# Tuning an antibody against a Streptomyces enoyl-CoA reductase

The target is peroxisomal trans-2-enoyl-CoA reductase from Streptomyces.

Target sequence: MARFARREAVRLGPVGARVCSLAPGIIDTPQGRQEAAEPTSMQRLIDVTPLGRTGRSEEVAAVVAFMLSDEASFLNGIDILVDGGVLAAVRDR

Starting antibody Fv, with each chain numbered sequentially: VH: QVQLVQSGAEVKKPGASVKVSCKGSGYIFKYPYMHWVRQAPGQRLEWIGEIFPYDGETKYNQKFKGRVTLTVDISASTAYMELSSLRSEDTAVYYCAREQVYPGGEIEYIWGQGTLVTVSS VL: DVVMTQSPLSLPVTPGEPASISCRSSQSLLDSNGNNYLNWYLQKPGQSPQLLIYGVSNRASGVPDRFSGSGSGTDFTLKISRVEAEDVGVYYCMQDLQDPYTFGQGTKVEIK

Every structure and binding outcome here is a computer prediction, and none has been measured in the lab.

Mutant 1. Four swaps land on the heavy chain: Y33R, H35Q, Y54H and Y102E. Heavy Y33 lies against target R91 and R93 and hydrogen-bonds to the R91 backbone, while heavy Y54 rests on target L87. Heavy H35 only grazes target R93, as heavy Y102 does target R44 and V48. The mutant is expected to be a far weaker binder, so the starting design remains the incumbent. No reliable pose emerges. Placing an arginine beside the target's arginines is a plausible cause, though any of the swaps could contribute.

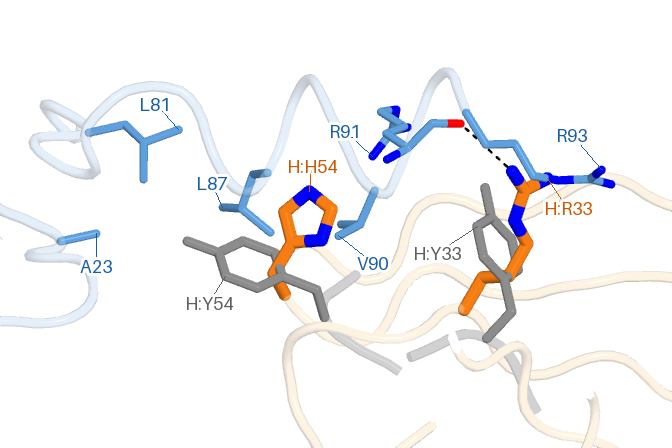
Heavy Y33R and Y54H near target L81, L87, R91 and R93, with old side chains in gray, new ones in orange and target residues in blue. These views use one predicted model apiece and draw its polar contacts as dashes; the discussion ignores those that don't recur across predictions.

Mutant 2. Heavy Y33D puts an acid in place of the tyrosine that lies against target R91 and R93. A far weaker binder is expected, and the swap is dropped. The antibody can no longer be placed with confidence. Since aspartate complements the arginines' charge, the likely lesson is that this position needs a broad ring for them to lie against.

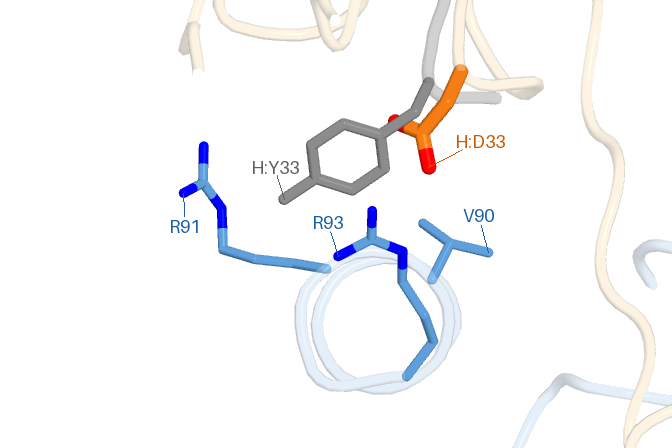
Heavy Y33D, laid onto the earlier design's pose, beside target V90, R91 and R93.

Mutant 3. Heavy P32H, Y33F and Q100F come with light Q98R. Heavy Y33 touches target R91 and R93, and heavy Q100 leans on target R44; heavy P32 and light Q98 have no lasting contact. This one is expected to be a stronger binder and becomes the incumbent. Heavy H32 now reaches target L45 and heavy F100 covers target R44, though heavy Y31 lets go of target V90. Heavy F33 loses the hydrogen bond but stays against the arginines, suggesting that the ring matters more than its hydroxyl. The gain cannot be assigned to any one swap.

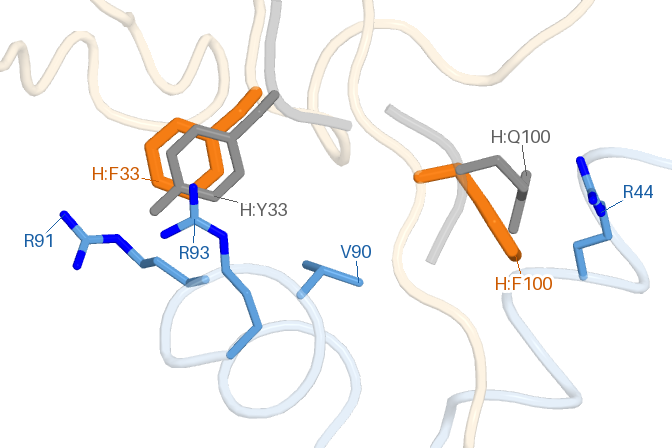
Heavy Y33F and Q100F with target R44, V90, R91 and R93.

Mutant 4. Heavy Y31Q replaces a CDR-H1 tyrosine that sits against target L45, V86 and L87. The result is expected to be a much weaker binder than the incumbent, and the tyrosine stays. There is no trustworthy pose to inspect, but a flexible, polar glutamine is probably a poor cover for such a hydrophobic patch.

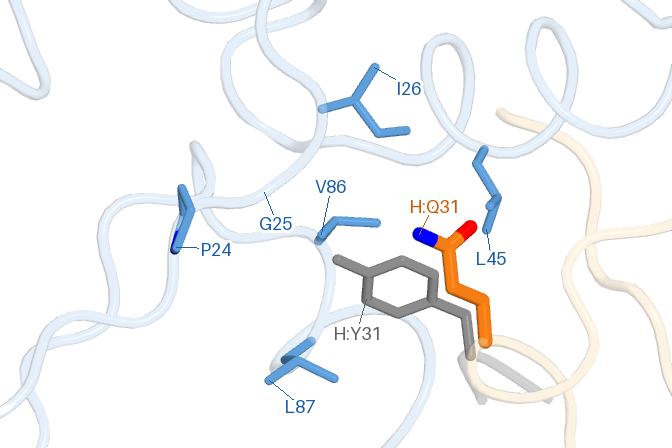
Heavy Y31Q, laid onto the earlier design's pose, near target L45, V86 and L87.

Mutant 5. In the same loop, heavy I28T changes an isoleucine that touches target M42 and L45. It is expected to be a weaker binder and is set aside. The threonine still meets target L45 but no longer reaches M42. It shares isoleucine's branched shape while being shorter and more polar, so lost hydrophobic contact is the likely cost.

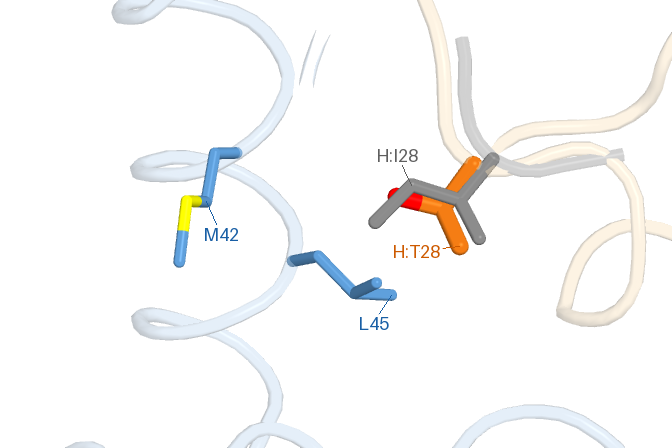
Heavy I28T beside target M42 and L45.

Mutant 6. Light Y37P puts proline in CDR-L1, replacing a tyrosine with no consistent target contact. The mutant is expected to be a stronger binder, and it takes over as the incumbent. The proline does not engage the target either, so the contacts leave the gain unexplained. Proline restricts the backbone, and an indirect effect on loop shape is one possibility.

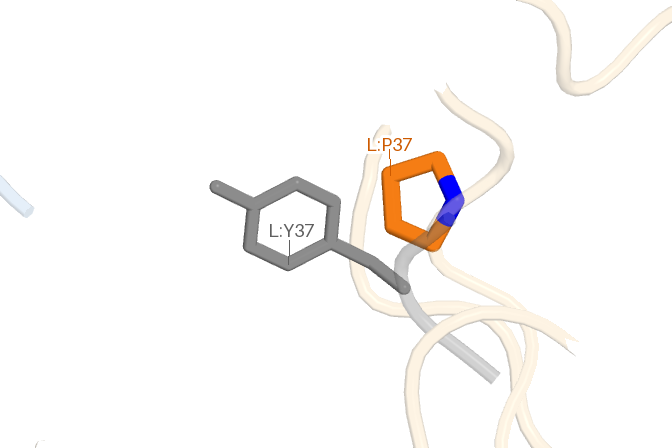
Light Y37P, with no target residue near enough to draw.

Mutant 7. The heavy chain takes Y27N, F52R, V101L and P103G. Heavy Y27 brushes target A37 and S41, and heavy F52 nestles against target L87, V90 and R91. Heavy V101 touches target R93, while heavy P103 meets target D47 and V48. Together the swaps are expected to make a far weaker binder, and none is kept. The model finds no convincing pose. An arginine facing hydrophobic residues and target R91 looks unfavorable, and glycine may loosen CDR-H3, but these effects cannot be separated.

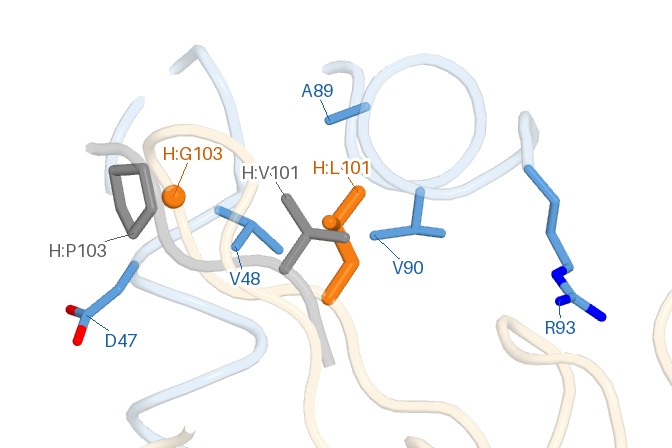
Heavy V101L and P103G with target D47, V48, V90 and R93.

Mutant 8. Heavy F52M and V101M bring methionine to positions that touch target L87, V90 and R91, and target R93, respectively. The pair is expected to give a much weaker binder, so the incumbent holds. Heavy M52 retains only target L87, while heavy M101 keeps target R93 and adds V48. Elsewhere, heavy Y54 gains target L81, but heavy I28 loses target M42, heavy Y31 loses target L87, and the heavy G26 backbone loses its hydrogen bond to target S41. Removing the flat ring may shift the whole interface, though the longer side chain at heavy 101 could also be responsible.

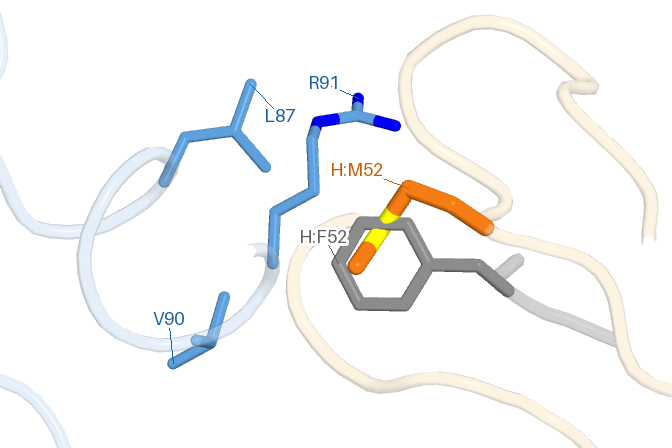
Heavy F52M beside target L87, V90 and R91.

Mutant 9. Heavy P103L replaces the proline resting on target D47 and V48, and light A60S changes a residue with no regular target contact. Binding is expected to be about the same, and the incumbent stays. Heavy L103 keeps target V48 and gives up D47, while heavy F100 picks up target V48 and heavy V101 picks up target V90. The gains and the loss may roughly cancel.

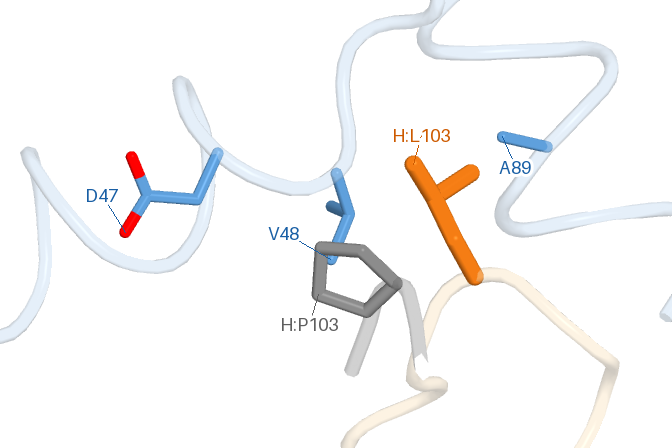
Heavy P103L with target D47, V48 and A89.

Mutant 10. Heavy Y54F removes the hydroxyl from a ring on target L87, and heavy F100T replaces the ring on target R44. This is expected to be a weaker binder, and both swaps are discarded. Heavy F54 touches target L81 as well as L87, whereas heavy T100 hardly reaches target R44. That makes the short threonine the likelier cause, since both glutamine and phenylalanine span the gap, but neither swap is tested alone.

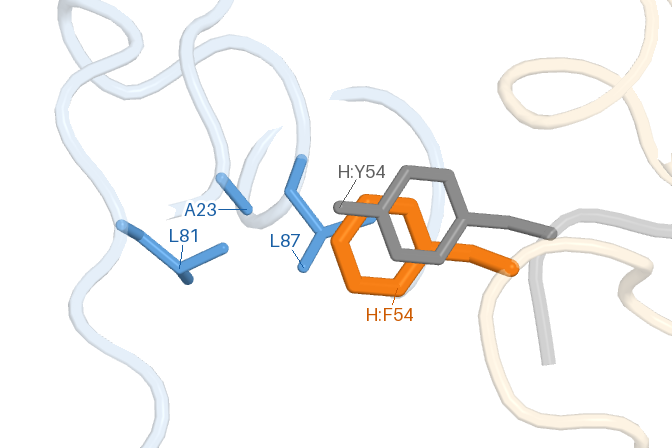
Heavy Y54F near target A23, L81 and L87.

Mutant 11. Heavy D55N and E57D alter the CDR-H2 acids that form salt bridges with target R91, with heavy E57 also lying along that arginine. The expectation is a far weaker binder, leaving the incumbent in place. No dependable pose remains. Both swaps are chemically conservative, yet one removes a charge and the other shortens a side chain, so holding target R91 probably depends on charge, reach or both.

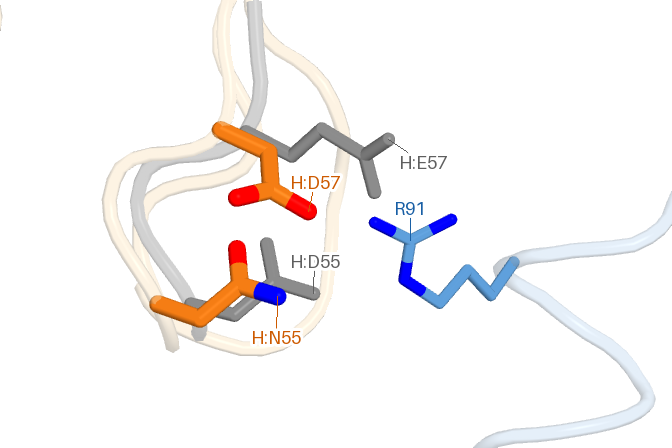
Heavy D55N and E57D, laid onto the earlier design's pose, beside target R91.

Mutant 12. Heavy E99W and E108Y trade CDR-H3 acids for aromatics. Heavy E99 lies against target R93 and forms a salt bridge with it, and heavy E108 pairs with target R44. The mutant is expected to be a weaker binder and goes no further. Heavy W99 has no stable hold on the target, while heavy Y108 rests on target R44 and hydrogen-bonds to it. Those new contacts apparently do not repay the lost charge pairing.

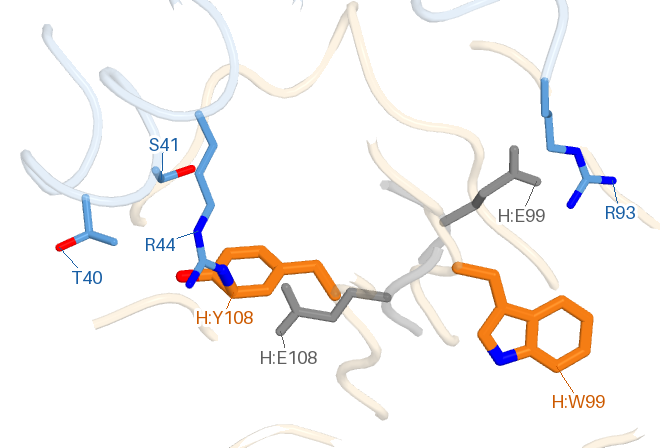
Heavy E99W and E108Y with target S41, R44 and R93.

Mutant 13. Heavy I107P is paired with light D96G. Heavy I107 touches target R93 in the starting design, but in the incumbent neither residue keeps up a target contact. A stronger binder is expected, and this becomes the new incumbent. Neither new residue engages the target. Heavy F100 gains target V48, and the heavy G26 backbone loses its hydrogen bond to target S41. Altered backbone flexibility may reposition CDR-H3, although the contacts do not settle the cause or which swap matters.

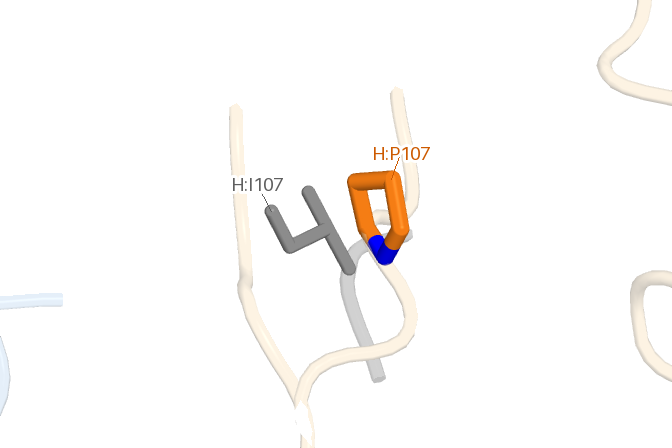
Heavy I107P, with no target residue within drawing range.

Mutant 14. Light P100T replaces a CDR-L3 proline that has no sustained contact with the target. It is expected to be neither a stronger nor a weaker binder, so the incumbent is unchanged. The threonine also stays off the target, which probably explains the tolerance.

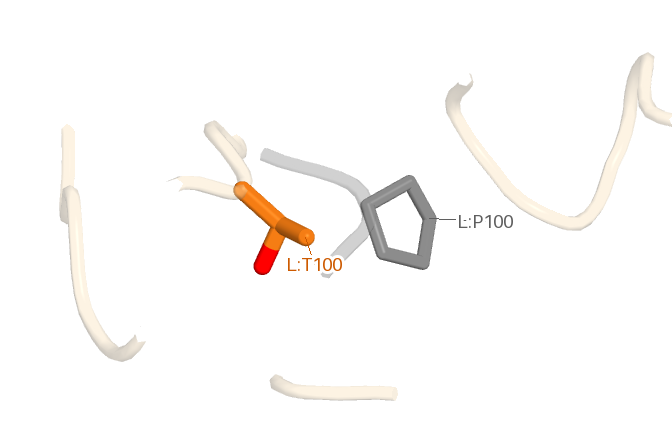
Light P100T, with no target residue close enough to show.

Mutant 15. Light A60S returns on its own, at a CDR-L2 position with no regular target contact. Expected binding stays about level, and the swap is not adopted. The serine gains no contact. This suggests that heavy P103L, its partner in mutant 9, is also close to neutral.

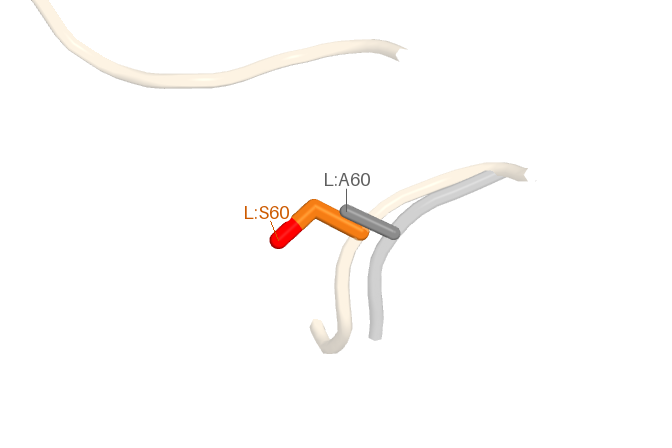
Light A60S, with no target residue near enough to appear.

The best design overall is mutant 13, which carries heavy P32H, Y33F, Q100F and I107P with light Y37P, D96G and Q98R. It is expected to be a far stronger binder than the starting design, and its interface is predicted with moderate confidence.

Final sequence: VH: QVQLVQSGAEVKKPGASVKVSCKGSGYIFKYHFMHWVRQAPGQRLEWIGEIFPYDGETKYNQKFKGRVTLTVDISASTAYMELSSLRSEDTAVYYCAREFVYPGGEPEYIWGQGTLVTVSS VL: DVVMTQSPLSLPVTPGEPASISCRSSQSLLDSNGNNPLNWYLQKPGQSPQLLIYGVSNRASGVPDRFSGSGSGTDFTLKISRVEAEDVGVYYCMQGLRDPYTFGQGTKVEIK

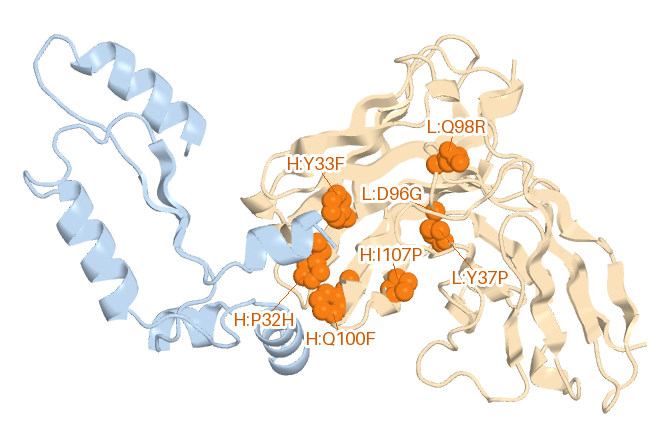
The whole final complex, with the target in pale blue, the antibody in pale orange and side chains that differ from the start as orange spheres.

The predictions favor a binder whose heavy chain covers the target's hydrophobic surface with large, mostly nonpolar side chains. The clearest cases are isoleucine at heavy 28, on target M42 and L45, and tyrosine at heavy 31, on target L45, V86 and L87. Rings at heavy 52 and 54 extend that cover around target L87, although the evidence for them comes from combined swaps.

Around the target's arginines, the predictions favor acids together with rings. Target R91 pairs with heavy D55 and E57. Target R93 pairs with heavy E50 and E99 and lies against heavy F33, while target R44 pairs with heavy E108 and meets heavy F100 and Y102. Loop positions off the interface are also worth exploring, as light Y37P shows.

The models disfavor smaller polar residues at heavy 28 and 31, and a charge in place of the ring at heavy 33, even a complementary one. Less directly, they argue against giving up the rings at heavy 52 and 100, and against removing or shortening the acids that face the target's arginines.